# Side-chain changes in a minibinder against a STAS/SEC14 domain-containing protein

Our target was a STAS/SEC14 domain-containing protein from Archangiaceae.

Target sequence: MFQVKVDESNALVEVTLEGAIRPDEMRQFVEQAVSAIQALASQGRIVRALADWRHLRTASPEAAELLRQGQQAAMQAGMKRIAELVGSELTALQLNRIARNSGMERILRRFDSEEEARRWLLQESNELNVA

Starting binder: GVTFTAAEQAEIDRKLAAVLREIHENKDDIEFMAQVFGDFVPELFGKKQAEIAGLDKEEKDRELSVFFAEHAADLAAELRADIRVSVLAERRRQ

A model of the two together, with the target as the first chain:
């Protein structure tokens, strides 16, 4: 099962994957997620994503490759930060390899708490003083 | 050689224990175990799948159950190696 939601006020794409995602489901998910990112980015927005993977199981090789390609497409479409909530260390290992191979690991952080994830996405800890 | 700090080694041990616990909880699920072995021990698992390709479903499931038990240590070694890579990647981010 997957879900893609858009929080327009925060330029935030909220995504969920649950269970074992089949390749056809993964393709549909990636298409919808990238489309949501493109729509926000076309407005000149700095696009952020919150990924709820707490109930996600490891994917087949075909589904994993689709996710890897989707991560590349999301970054190309304008995704600047992504926070992930992961419930399984086994799934986290697969996700680590996928994100490394897509380059998404450079903009990715994982959190145990949804509150902390949202705080990092919306309120940067590094505030720049502009003189 | 790569050397891990005490904190890093504790993290590796904790993650491995969590991963092995999840595998143990699902060890009787043939599809789950096949996906795990396909991910982390693909050459060894691929050879086994080719060996049993001509068998019916019941015999394949029996052969796979024996294979998973027989190669649990090989799986654990690959998982540990993958966790070590993850910990080294986190070190570089800091």
């Amino acid at each position: 099962m997957f879900q893609v939601k858009v929080d327009e006020s925060n330029a935030l794409v909220e995504v969920t994957l649950e269970g074992a995602i089949r390749p056809d489901e993964m393709r549909q998910f990636v298409e919808q997620a990238v489309s949501a990112i493109q729509a926000l980015a076309s407005q000149g927005r700095i696009v952020r994503a919150l990924a709820d993977w707490r109930h996600l199981r490891t994917a087949s090789p075909e589904a994993a490759e689709l996710l890897r390609q989707g991560q590349q497409a999301a970054m190309q479409a304008g995704m600047k930060r992504i926070a992930e909530l992961v419930g399984s260390e086994l799934t986290a290992l697969q996700l680590n390899r996928i994100a490394r191979n897509s380059g998404m690991e450079r903009i990715l952080r994982r959190f145990d708490s949804e509150e902390e994830a949202r705080r990092w996405l919306l309120q940067e800890s590094n505030e720049l003083n502009v003189a | 050689g790569v050397t891990f700090t005490a904190a890093e080694q504790a993290e590796i041990d904790r993650k491995l224990a969590a991963v092995l616990r999840e595998i143990h909880e699902n060890k009787d699920d043939i599809e789950f175990m096949a996906q795990v072995f396909g991910d982390f021990v693909p050459e060894l698992f691929g050879k086994k799948q080719a060996e049993i390709a001509g068998l019916d479903k019941e015999e394949k499931d029996r052969e796979l159950s024996v294979f998973f038990a027989e190669h649990a240590a090989d799986l654990a070694a690959e998982l540990r190696a993958d966790i070590r890579v993850s910990v080294l990647a986190e070190r570089r981010r800091q």

Every structure and effect on binding here was predicted by computer, not measured.

1. Let's begin with D39N, in the binder's second helix. Asp39 hydrogen-bonded to the target's Gln94 and, through its own backbone, to Arg97. The change was predicted to boost binding, and this variant became the baseline. Asn39 kept the backbone bond, traded Gln94 for a hydrogen bond to the backbone of target Ala59, and rested against Pro61. Binder Phe32 also reached target Arg57. An amide can donate hydrogen bonds where a carboxylate cannot, which may have suited this target loop.

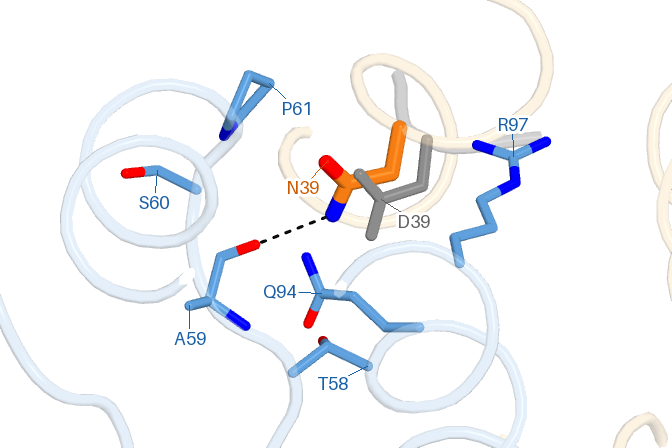
D39N, with the old side chain in gray, the new in orange, and target residues including Ala59, Pro61, Gln94 and Arg97 in blue. These views use one predicted model apiece and draw its polar contacts as dashes; only those that persist from model to model count as bonds in the text.

2. One turn back, Q35M replaced a glutamine that lay against target Ala59 and Ser60 and hydrogen-bonded to the Ser60 backbone. Predicted affinity hardly moved, so the baseline stood. Methionine kept only the packing against Ser60, while binder Asp82 gained a salt bridge to target Arg100. The lost bond was perhaps worth little, or was offset.

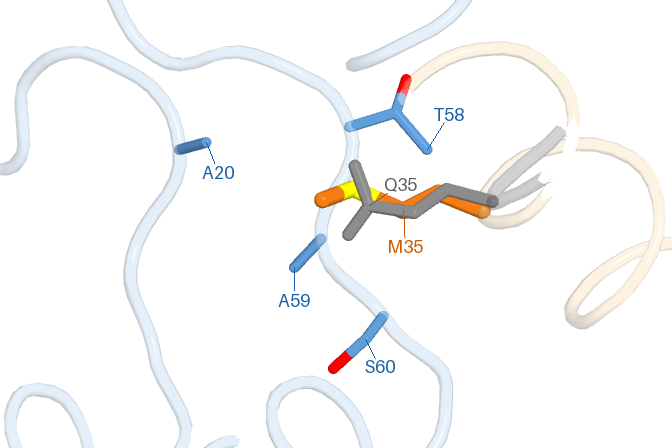
Q35M beside target Thr58, Ala59 and Ser60.

3. In the same helix, F40A replaced a ring that touched the target's Leu90, Leu93 and Arg97. This variant was expected to bind about as well as the baseline and was not kept. Alanine made no lasting contact, and binder Gln35 lost its bond to target Ser60. The contacts do not explain why this cost so little.

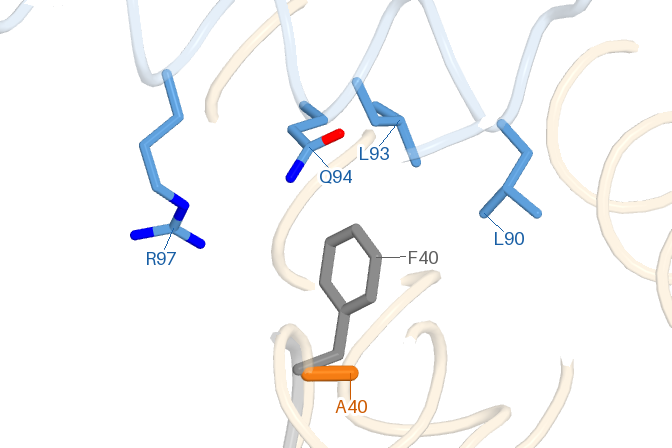
F40A with target Leu90, Leu93, Gln94 and Arg97.

4. Now to the first helix and V19L. Val19 sat against target Glu89 and Leu90. The change was expected to reduce affinity sharply, and valine stayed. Leucine touched the same residues, although binder Phe32 lost contact with target Arg57. Possibly the longer side chain nudged the binder out of a close fit.

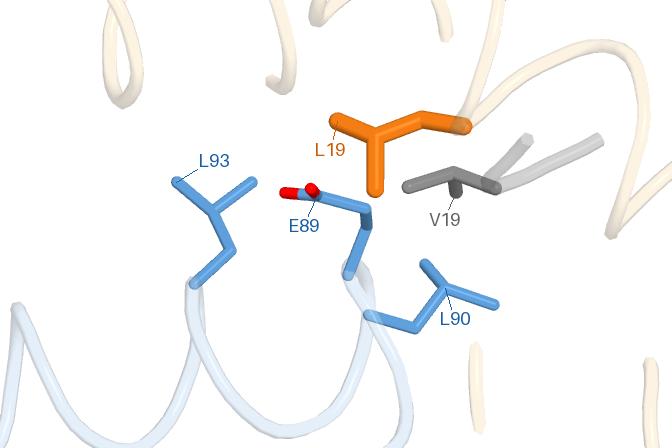
V19L facing target Glu89, Leu90 and Leu93.

5. V19F put an aromatic ring in place of that same valine, next to target Glu89 and Leu90. It was predicted to diminish binding greatly. The binder could not be placed on the target with confidence, so I have no new contacts to describe. A lack of room would fit both this result and the leucine one.

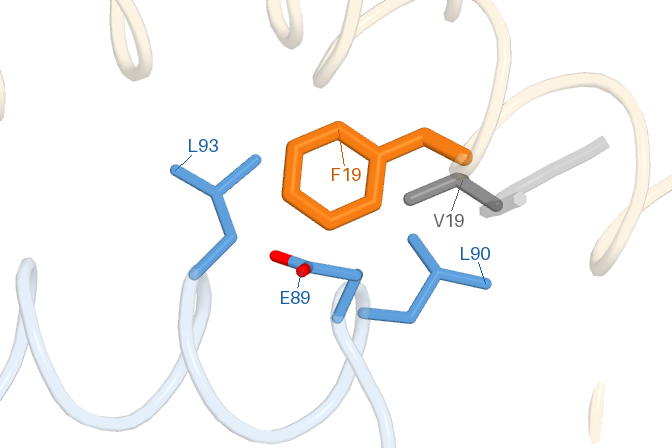
V19F with target Glu89, Leu90 and Leu93.

6. In the fourth helix, D82T replaced an aspartate that formed a salt bridge with target Arg97. Expected affinity was essentially unchanged, and Asp82 remained. Threonine hydrogen-bonded to that arginine and leaned on target Leu93, which plausibly made up for the missing charge pair.

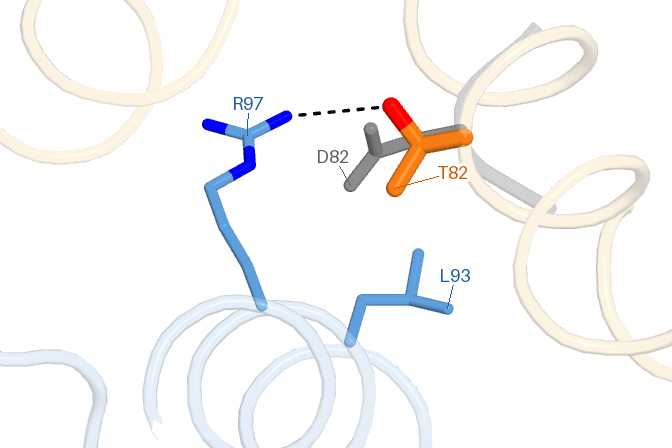
D82T near target Leu93 and Arg97.

7. Back in the first helix, E22Q altered a glutamate that hydrogen-bonded to target Ser88 and lay against Leu90. The variant was expected to be a weaker binder and was set aside. Gln22 still touched the leucine but lost the serine bond. Binder Phe32 and Asn39 also slipped off target Arg57 and Pro61, respectively. The carboxylate, a stronger hydrogen-bond acceptor, may have helped hold the binder in position.

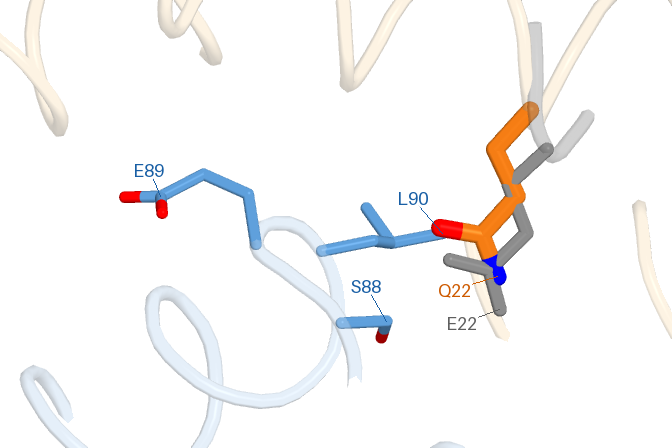
E22Q beside target Ser88, Glu89 and Leu90.

8. E22N put a shorter amide where that glutamate met target Ser88 and Leu90. This change was predicted to diminish binding, so Glu22 stayed. Again the leucine contact survived, while the serine bond and binder Phe32's contact with target Arg57 disappeared. Since neither amide kept the bond, the charged group probably mattered more than length alone.

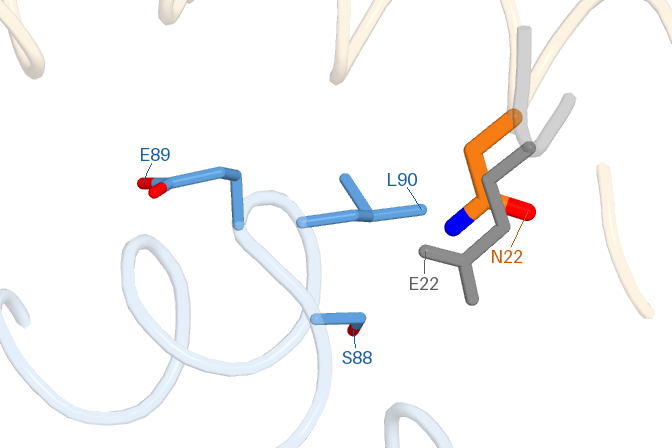
E22N beside target Ser88, Glu89 and Leu90.

9. With V19Y, tyrosine replaced the valine lying against target Glu89 and Leu90. The result was expected to be a far weaker binder than the baseline, and no reliable arrangement of the complex emerged. Leucine, phenylalanine and tyrosine are all larger than valine, which suggests that space was the constraint.

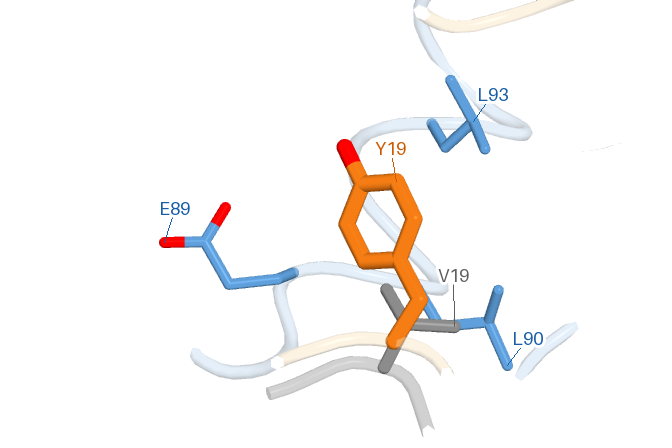
V19Y facing target Glu89, Leu90 and Leu93.

10. V85T, in the fourth helix, changed a valine that only grazed target Arg100. Predicted binding stayed level, and the baseline held. Threonine grazed the arginine too, so a similar shape at the edge of the interface seemed to matter little.

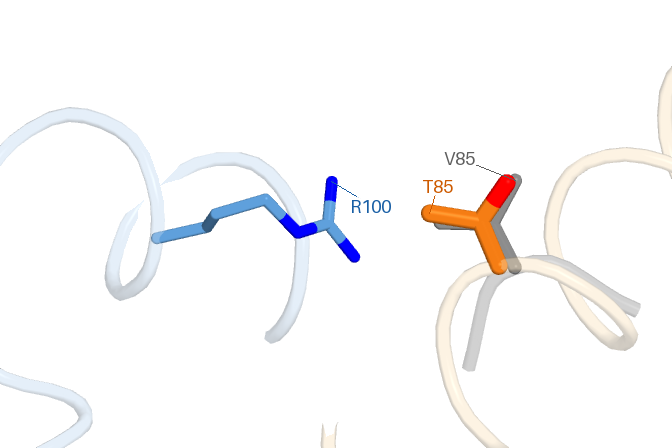
V85T near target Arg100.

11. In the second helix, F32R replaced a ring resting on target Arg57 and Leu90. No real shift in affinity was expected, and Phe32 was retained. Arg32 lay against Arg57, bringing like charges together, but hydrogen-bonded to the side chain and backbone of target Thr58. Binder Ile23 reached target Leu90 and binder Glu78 paired with target Arg97, while binder Gln35 and Ser86 lost their bonds to target Ser60 and Asn96. These gains and losses may have cancelled.

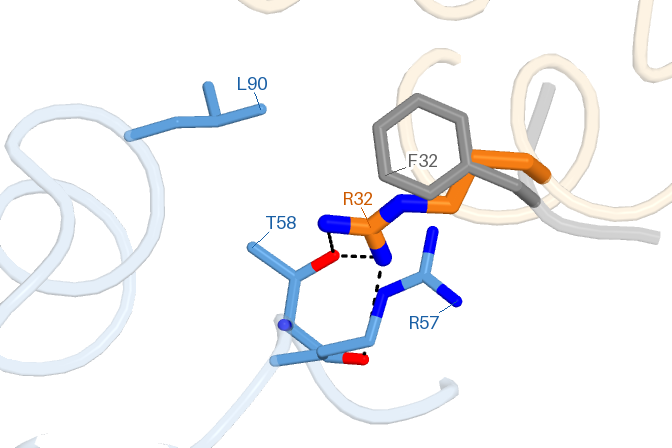
F32R with target Arg57, Thr58 and Leu90.

12. R93M lay near the end of the fourth helix, where binder Arg93 brushed target Glu105. It was predicted to leave binding much as it was and was not adopted. Methionine made equally faint contact, suggesting that the positive charge contributed little in this baseline.

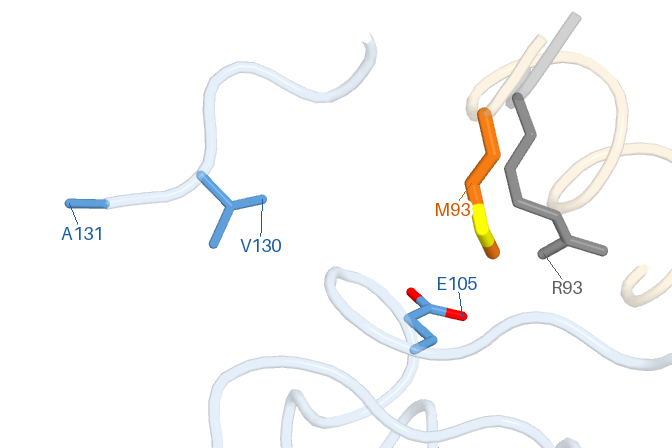
R93M near target Glu105, Val130 and Ala131.

13. V2E changed a valine in the binder's opening loop that had no persistent contact with the target. Expected affinity matched the baseline, which stayed in place. Glutamate found no partner either, presumably because it was too far away.

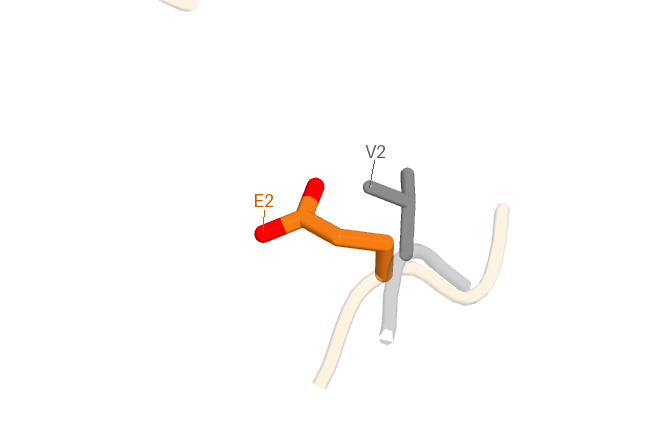
V2E, with the old binder overlaid on the new pose and no target residue close enough to draw.

14. F32D brought a negative charge to where the phenylalanine touched target Arg57 and Leu90. The variant was expected to be neither a stronger nor a weaker binder, and was not carried forward. Asp32 formed a salt bridge with Arg57, and binder Ile23 met target Leu90, but binder Ser86 lost its bond to target Asn96. With a ring and either charge faring alike, this position appeared tolerant.

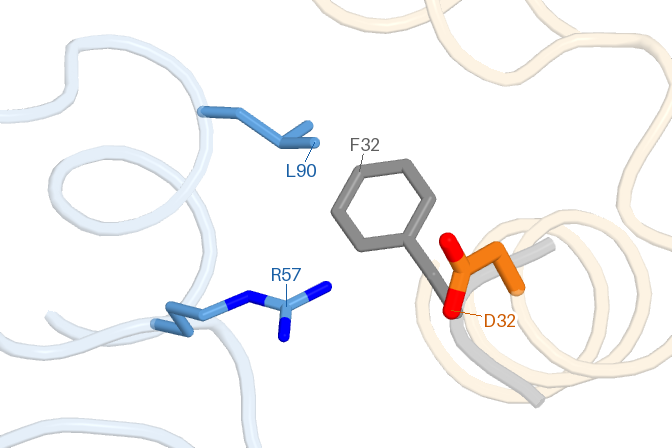
F32D with target Arg57 and Leu90.

15. R93Y swapped the binder arginine that skimmed target Glu105 for tyrosine. Binding was predicted to remain about the same, leaving the baseline unchanged. Tyrosine settled against target Arg106, a peripheral contact that apparently added little.

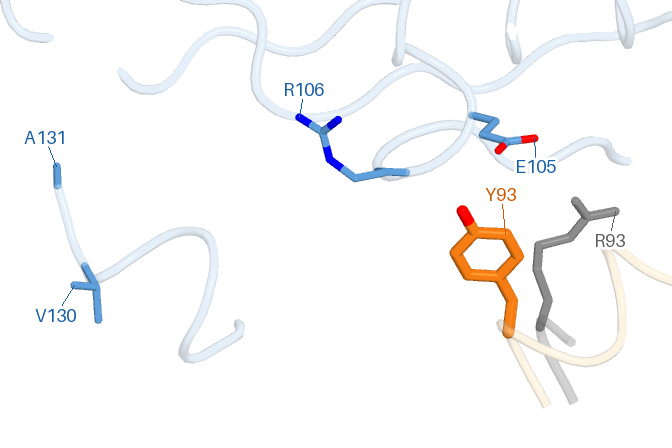
R93Y near target Glu105, Arg106, Val130 and Ala131.

16. F40W enlarged the second-helix ring that lay on target Leu90, Leu93 and Arg97. This change was expected to enhance affinity greatly, and it joined the baseline. Trp40 kept those contacts and extended to target Thr58 and Gln94. Binder Ile23 reached target Leu90 and binder Asp82 gained a salt bridge to target Arg100, though binder Gln35 lost its bond to target Ser60. The broader indole probably filled the space between the target's loop and helix more completely, which neither phenylalanine nor alanine could do.

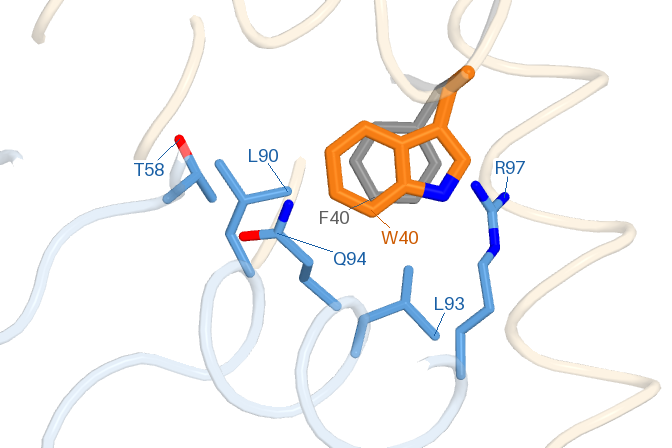
F40W among target Thr58, Leu90, Leu93, Gln94 and Arg97.

The best design overall was therefore D39N/F40W. It was expected to be a far stronger binder than the start, and its interface was predicted with confidence.

Final binder: GVTFTAAEQAEIDRKLAAVLREIHENKDDIEFMAQVFGNWVPELFGKKQAEIAGLDKEEKDRELSVFFAEHAADLAAELRADIRVSVLAERRRQ

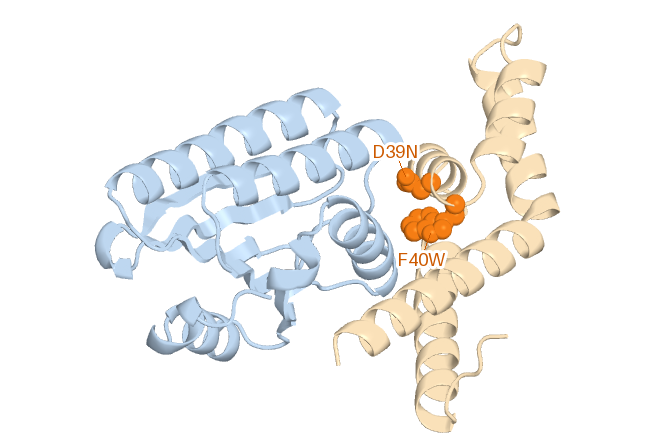
The final complex, with the target in pale blue, the binder in pale orange and the D39N/F40W side chains as orange spheres.

So what did this target want? The predictions favored a binder that covered the target helix from Glu89 to Arg100 and engaged the neighboring loop from Arg57 to Pro61. They favored tryptophan at binder position 40 to span the two, and asparagine at 39 to bond to the loop's backbone. In the binder's first helix, they preferred a compact valine at 19, against target Glu89 and Leu90, and a glutamate at 22, bonded to target Ser88.

Around that core, binder positions 32, 35, 82, 85 and 93 accepted the substitutions tried, and even a new salt bridge brought no predicted gain by default. What the predictions warned against was extra bulk at position 19 and a neutral amide in place of the carboxylate at 22.